# Substitutions in a minibinder against a SUKH-3 immunity protein

The target is the SUKH-3 immunity protein of a toxin-antitoxin system from Micromonosporaceae.

Target sequence: MKPTRQPTTSSDIDPVITPAALLRAAAVYLQHHGWTQHQFYDLIADTTGPFPPACASGAIMTAATGRCLASGICTLDGDEDPDTITAIRALRVFAAWLDLEYTPVGYYETSAIDVIGDWNDYAGRTFDEVIETLTDAADDWDRTHLTGGAR

Starting binder sequence: MSKYKKKIKKLLEILKERAGEEDKKVVKQIIDFFKKSDFSSESQLKQFLRYAIFLARMIVGPDNKEIQDIIKEQ

This is the structural model for those sequences.
């Protein structure tokens, strides 16, 4: 069975959770569990719970999937999982917010993760700045796309 | 559609009741979104349910018994 390259079909696999919703949930994750740099999750610093400190990308991916995906979400091999699709959309939105020259390339979003990672891992980056930037990106998405978060 | 909506409603009530001031805006946004949504498939309801579970575990706590009982309901 071959993967389809067409847009998602109508009702059964259409994502309902917007990029803005995931960016806000990522901020909530970081506020409650902590922020880290140079890795998706700080598994050494917090070994007692299901949600370790995360970088911005890790928080977005965990918000979309409910679990920590240390290897990333780069694989969309033929069975397009709605959670992976929504994670990629939110990563693209955030990367574009961070970098005016970012352009999505293909089905896989390693470039979005690289943009976010470079931003997240800047030595001068602060936790408050990450929270504010996630929130600002989410608010901008809602302002320019919809009211109430659908789509 | 039936059991997922029931779980979502329970989770949103817990979030409304227990969210601290720092989380009240996001909780209001998800509640308003749920009220406005016309979910057309179980896939959409499952996705929203996982989002609600995620927020509940972040805001109220991952070990909260009330949330765990809702997750485990048949």
């Amino acid at each position: 069975m071959k993967p389809t390259r067409q847009p998602t079909t109508s009702s059964d696999i259409d994502p309902v959770i917007t990029p803005a919703a995931l960016l806000r949930a990522a901020a909530v994750y970081l506020q409650h569990h902590g922020w880290t740099q140079h890795q998706f999750y700080d598994l050494i610093a917090d070994t007692t719970g299901p949600f370790p400190p995360a970088c911005a990308s890790g928080a977005i991916m965990t918000a979309a999937t409910g679990r920590c995906l240390a290897s990333g979400i780069c694989t969309l091999d033929g069975d397009e999982d709605p959670d992976t699709i929504t994670a990629i959309r939110a990563l693209r939105v955030f990367a574009a917010w961070l970098d005016l020259e970012y352009t999505p390339v293909g089905y896989y979003e390693t470039s979005a993760i690289d943009v976010i990672g470079d931003w997240n891992d800047y030595a001068g980056r602060t936790f408050d700045e990450v929270i504010e930037t996630l929130t600002d990106a989410a608010d901008d998405w809602d302002r320019t796309h919809l009211t109430g978060g659908a789509r | 559609m039936s059991k997922y909506k029931k779980k979502i409603k329970k989770l949103l009530e817990i979030l409304k009741e227990r969210a601290g001031e720092e989380d009240k805006k996001v909780v209001k946004q998800i509640i308003d979104f749920f009220k406005k949504s016309d979910f057309s498939s179980e896939s959409q309801l499952k996705q929203f349910l996982r989002y609600a579970i995620f927020l509940a575990r972040m805001i109220v706590g991952p070990d909260n018994k009330e949330i765990q009982d809702i997750i485990k309901e048949q």

All structures and effects described here are computed, and none comes from a binding measurement.

## F33E

The F33E mutant is predicted to bind about as tightly as the starting design. In the binder's second helix, F33 rests against target V16, whereas the glutamate only grazes target T18 and A21. Binder F48 picks up contact with V16, which may offset the missing ring, although binder Q47 and L55 lose some contacts. The parent sequence keeps F33.

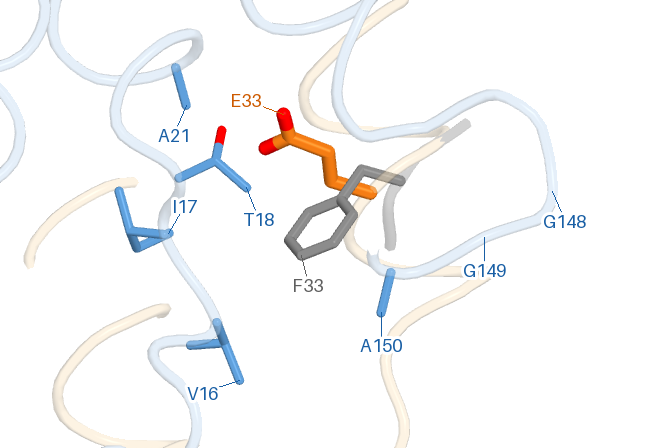
F33E is shown near target V16, I17, T18 and A21, with the old side chain in gray, the new one in orange and target residues in blue. The close-ups each come from a single predicted structure, whose polar contacts are dashed; only those that persist from model to model count as bonds in the text.

## L55K

The calculation strongly disfavors L55K. L55, in the binder's third helix, lies against target A25 and V28. The mutant cannot be placed reliably on the target, so the lysine's contacts are unknown. A likely cause is the cost of putting a charge against these nonpolar side chains. L55 is retained.

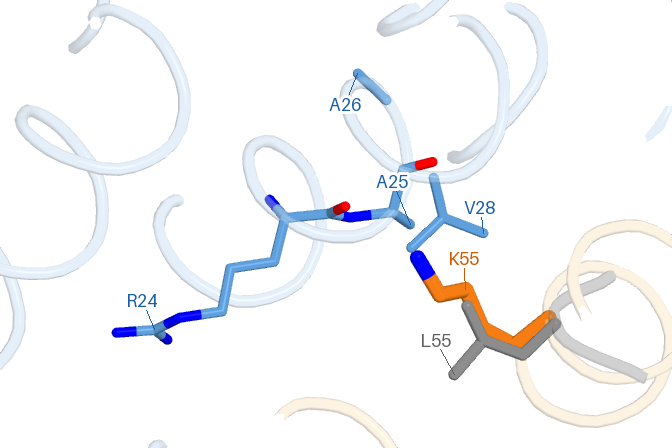
The L55K mutant is overlaid on the parent's pose beside target R24, A25, A26 and V28.

## R50N

R50N leaves predicted binding essentially unchanged. From the third helix, binder R50 touches target T65 and forms a salt bridge with target D83. The shorter, neutral asparagine makes no persistent contact, and binder Q47 loses its hold on target I17. The salt bridge therefore seems to add little, perhaps because water competes for both charges. The substitution is not carried forward.

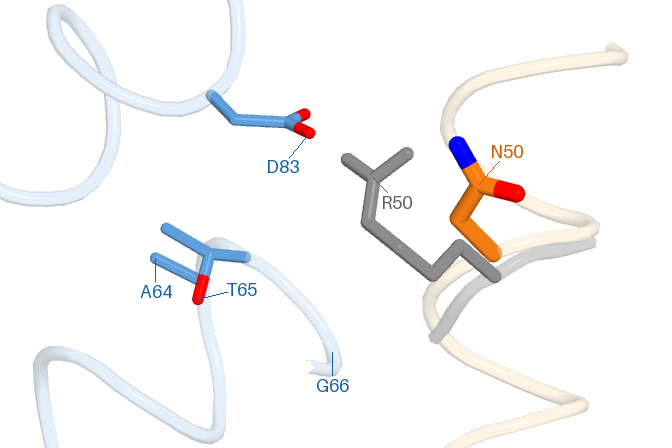
R50N is shown with target A64, T65, G66 and D83.

## F39L

F39L is favored by the calculation. The position lies in the loop before the binder's third helix, and both side chains contact target V16. Elsewhere, binder Q47 gains contact with target P82 but loses I17, and binder V26 loses target R24. The smaller, branched leucine may fit better against the valine, though the contacts do not establish this. The mutant becomes the parent sequence.

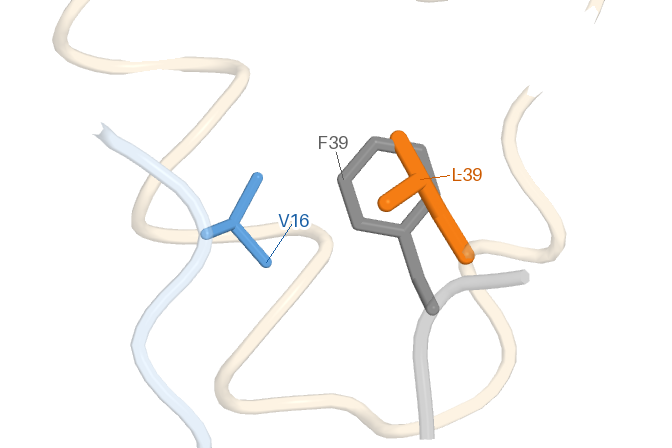
F39L is shown next to target V16.

## Q47R

With Q47R, the binder is predicted to bind much more weakly. Q47, in the third helix, hydrogen-bonds to the backbone of target D14 and V16 and touches target P15 and P82. Arginine replaces these interactions with salt bridges to target D14 and D83 and a hydrogen bond to target T86. The new charge pairs apparently do not make up for an amide that fits the backbone of the target loop. Q47 stays.

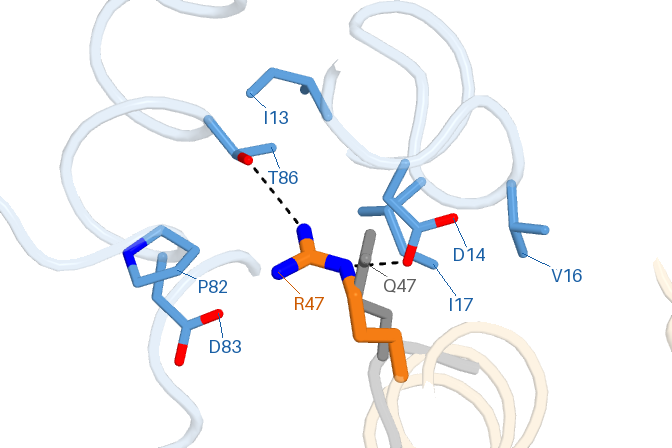
Q47R is shown among target D14, V16, I17, P82, D83 and T86.

## R57Q

The R57Q mutant is predicted to bind more tightly. Arginine and glutamine both lie against target F51 from this position late in the third helix, and the only change elsewhere is that binder F33 loses target V16. These contacts do not explain the gain. The arginine has no salt bridge to the target, so a neutral side chain may simply be easier to accommodate. R57Q joins F39L in the parent sequence.

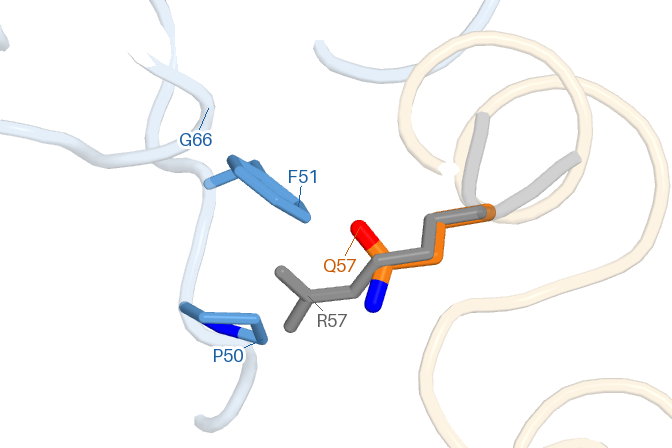
R57Q is shown with target P50, F51 and G66.

## S37L

S37L is disfavored by the calculation. S37, in the loop between the binder's second and third helices, has no lasting contact with the target, while leucine reaches target V16. An added nonpolar contact would ordinarily help, so the cost may lie within the binder, whose loop could prefer a small polar residue. The parent sequence keeps serine.

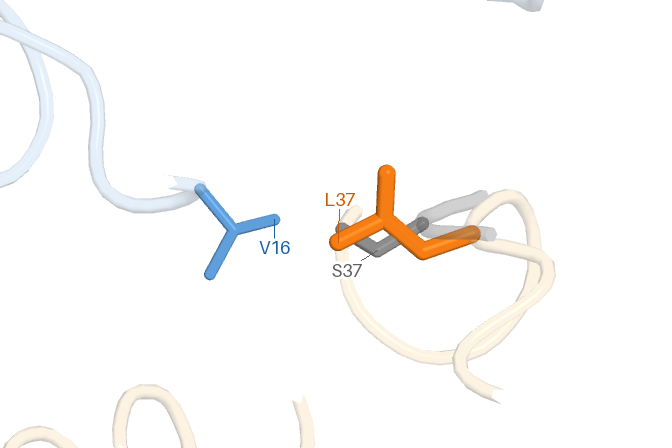
S37L is shown beside target V16.

## R50W

Predicted binding is much weaker with R50W. In the current parent, binder R50 hydrogen-bonds to the backbone of target A63, A64 and T65 and pairs with target D83. Tryptophan makes none of these bonds and leans on target T65 and G66. Binder K25 and Q29 gain polar contacts with target D139, but binder Q57 loses target F51 and binder M58 loses its backbone hydrogen bond to target H32.

Because asparagine was tolerated here in the starting design, loss of the arginine is probably not the whole cause. The bulky ring more likely disturbs how the helix sits. R50 is retained.

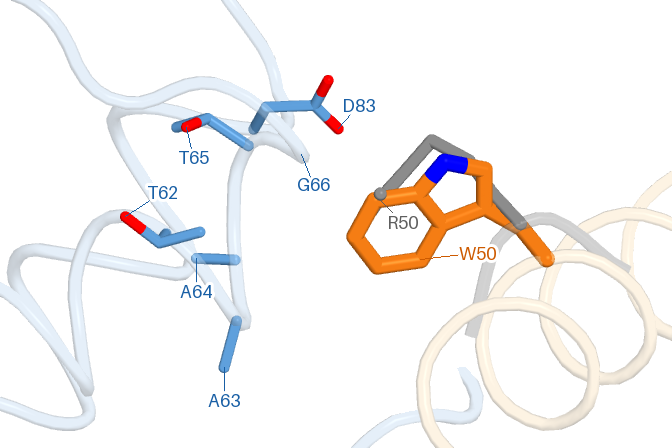
R50W is shown with target T62, A63, A64, T65, G66 and D83.

## M58I

The calculation favors M58I. Near the end of the third helix, isoleucine touches the same target residues as methionine: V28, Y29, H33 and F51. The backbone hydrogen bond to target H32 disappears, as does the contact of binder L55 with V28, but binder F54 now also reaches target F51 and G66. A more compact, less flexible side chain may let the neighboring ring settle closer to the target. The parent sequence now carries F39L, R57Q and M58I.

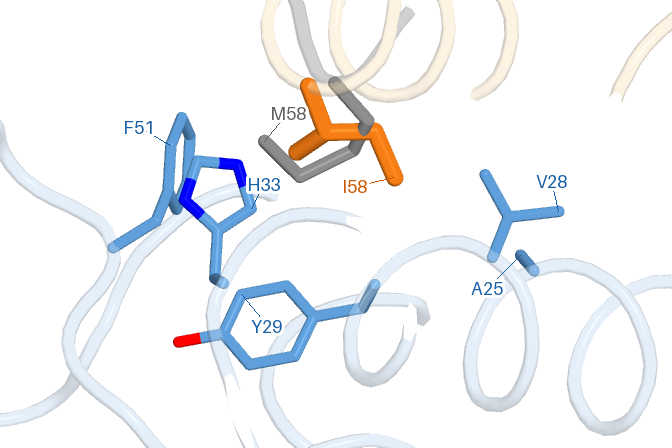
M58I is shown among target A25, V28, Y29, H33 and F51.

## S37L in the M58I background

On the updated parent, S37L is predicted to bind more weakly. As before, leucine in this binder loop touches target V16, where serine makes no regular contact. The contacts again offer no explanation, but the agreement between backgrounds suggests that the penalty belongs to the substitution itself. S37 remains.

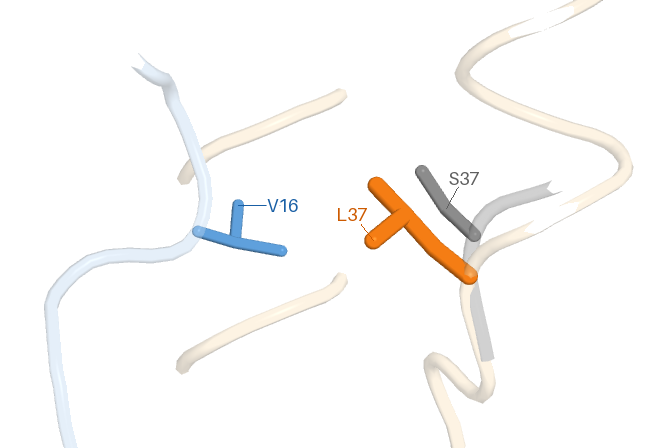
S37L is shown near target V16 in the M58I background.

## Q47R in the M58I background

Q47R is disfavored on this parent too, although less severely than before. The arginine keeps contact with target P82, pairs with target D83 and hydrogen-bonds to target T86. It gives up the glutamine's contact with target P15 and its hydrogen bond to the V16 backbone, while binder F33 and F48 shift from target I17 to V16. Both Q47R mutants lose that backbone bond, which supports a role for it in positioning the third helix. The parent sequence is unchanged.

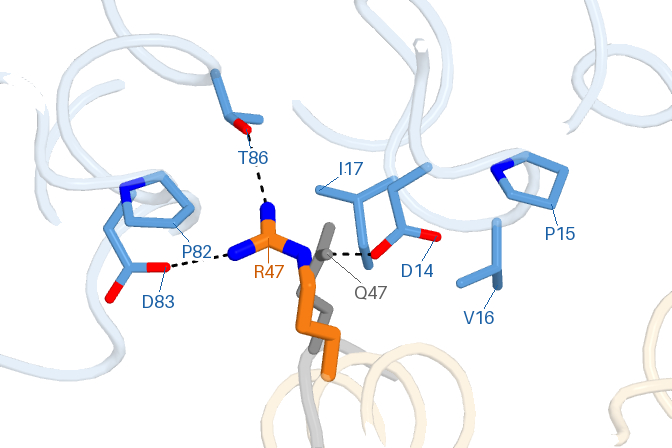
Q47R is shown with target D14, P15, V16, I17, P82, D83 and T86.

## F54Y

The F54Y mutant is predicted to bind more weakly. F54 projects from the binder's third helix into a pocket formed by target A25, Y29, F51, T62, A63 and G66. Tyrosine loses A25 and Y29, and its hydroxyl gains no hydrogen bond to the target. The extra polar group probably keeps the ring from seating fully. F54 is kept.

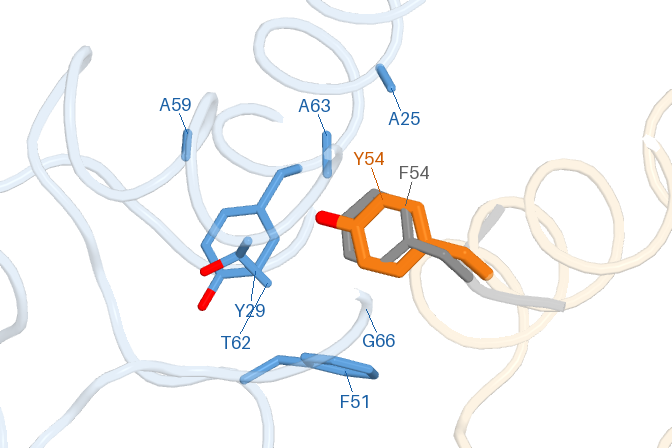
F54Y is shown among target A25, Y29, F51, T62, A63 and G66.

## G20N

G20N is disfavored by the calculation. G20, in the loop leading into the binder's second helix, makes no consistent target contact, and asparagine only brushes target H32. Farther away, binder F33 trades target A21 for V16, and binder Q47 loses target P82. The local contacts do not account for the result, but the turn may benefit from glycine's backbone freedom. The substitution is discarded.

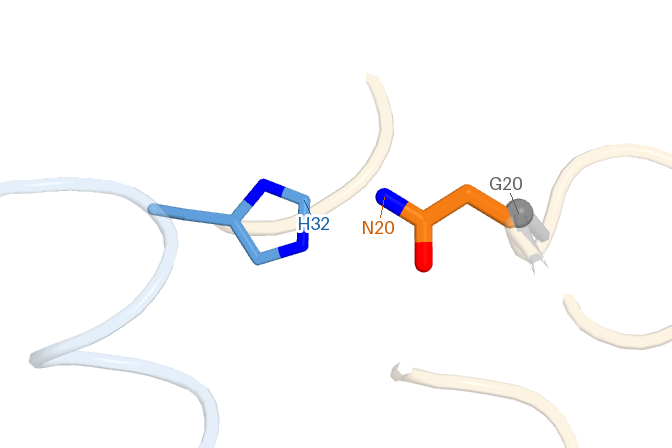
G20N is shown near target H32.

## V26H

V26H makes no appreciable difference to predicted binding. Valine and histidine both touch target V28 from the binder's second helix, and the other contacts hold. Tolerance of a larger, more polar side chain suggests a partly exposed position with room to spare. The parent sequence retains V26.

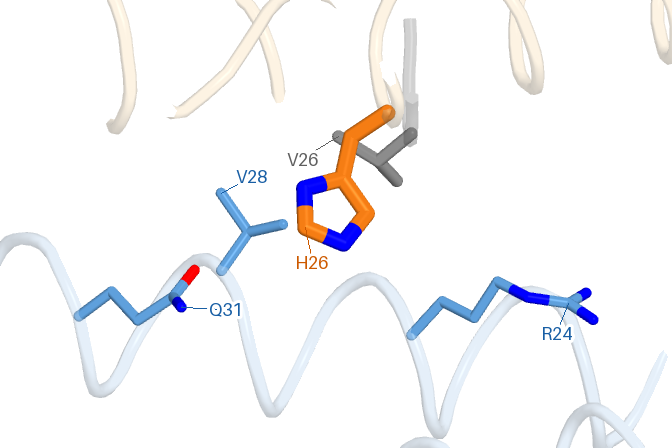
V26H is shown with target R24, V28 and Q31.

## F54S

F54S is predicted to bind far more weakly. Serine at this third-helix position hydrogen-bonds to the backbone of target A63 but gives up all of the ring's packing in the pocket. Binder I58 also loses target H33, and binder F33 loses target I17 and A21. Together with F54Y, this suggests that the pocket needs a large nonpolar group, and that leaving it empty costs more than adding a hydroxyl. F54 stays.

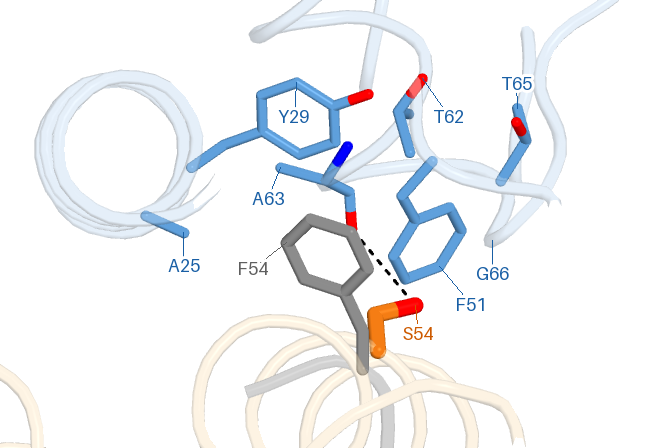
F54S is shown among target A25, Y29, F51, T62, A63 and G66.

## I58E

The calculation strongly disfavors I58E. The binder's glutamate hydrogen-bonds to target H33 but loses the isoleucine's contacts with target V28, Y29 and F51. Binder F54 also loses the contacts with target F51 and G66 that appeared with M58I. Methionine and isoleucine both cover this largely nonpolar patch, whereas a carboxylate is probably too costly to strip of water there. I58 is retained.

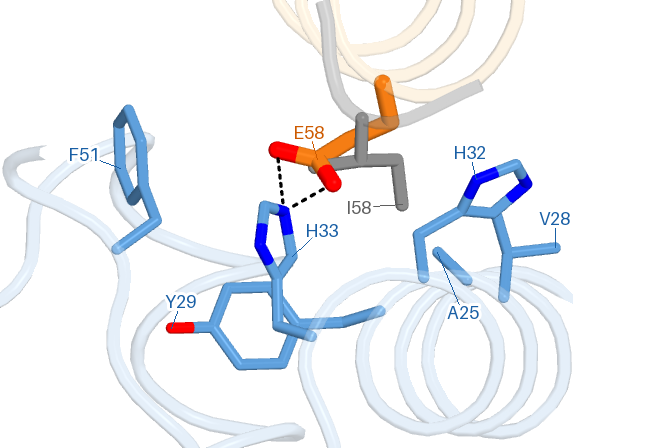
I58E is shown with target V28, Y29, H32, H33 and F51.

## Y51I

With Y51I, predicted binding is much weaker. Y51, in the binder's third helix, lies across target I17, A21, L22 and A25 and hydrogen-bonds to the A21 backbone. Isoleucine reaches only I17, and binder F33 and F54 lose contacts as well. Nonpolar character alone appears insufficient, although this mutant cannot separate the value of the ring from that of its hydroxyl. Y51 is kept.

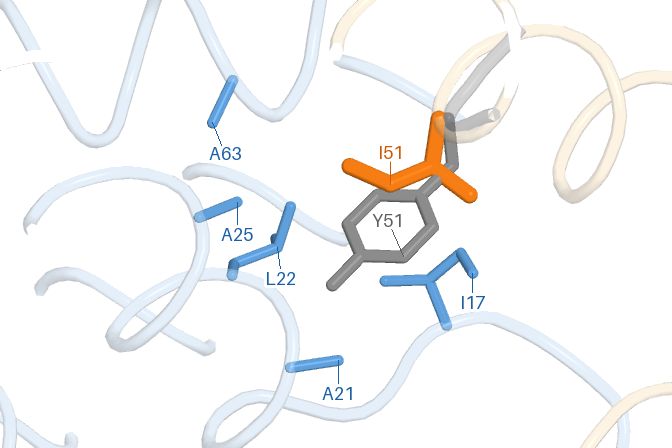
Y51I is shown among target I17, A21, L22 and A25.

## Final design

The best design combines F39L, R57Q and M58I. It is predicted to bind much more tightly than the starting design, and its interface is modelled with confidence.

Final binder sequence: MSKYKKKIKKLLEILKERAGEEDKKVVKQIIDFFKKSDLSSESQLKQFLRYAIFLAQIIVGPDNKEIQDIIKEQ

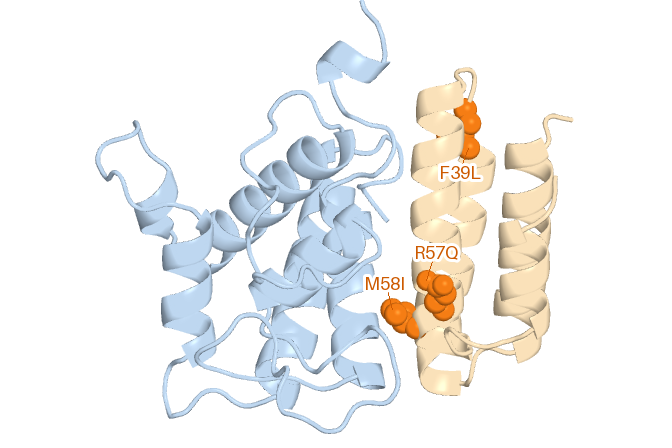
The final complex is shown with the target in pale blue, the binder in pale orange and the side chains that differ from the start as orange spheres.

## What the predictions favor

The binder's third helix carries most of the predicted interface. The calculation favors tyrosine at binder position 51, spanning target I17 to A25 and bonding to the A21 backbone, and phenylalanine at 54, filling the pocket between target A25, Y29, F51, T62 and A63. Binder positions 55 and 58 call for aliphatic side chains: leucine against target A25, and isoleucine against target V28, Y29, H33 and F51.

Around this core, the predictions prefer glutamine at binder position 47 for the backbone of target V16, glutamine over arginine at 57 beside target F51, and leucine over phenylalanine at 39 against V16. The binder's loops do better with G20 and S37 than with the larger replacements tried. Binder positions 26, 33 and 50 each accept a polar substitution without a clear gain.

The changes to avoid are charges at binder positions 55 and 58, a smaller side chain at 51 or 54, an added hydroxyl at 54, tryptophan at 50 and arginine at 47. In these predictions, new salt bridges and hydrogen bonds do not compensate for losing the nonpolar fit of the core or the bond from Q47 to the target's backbone.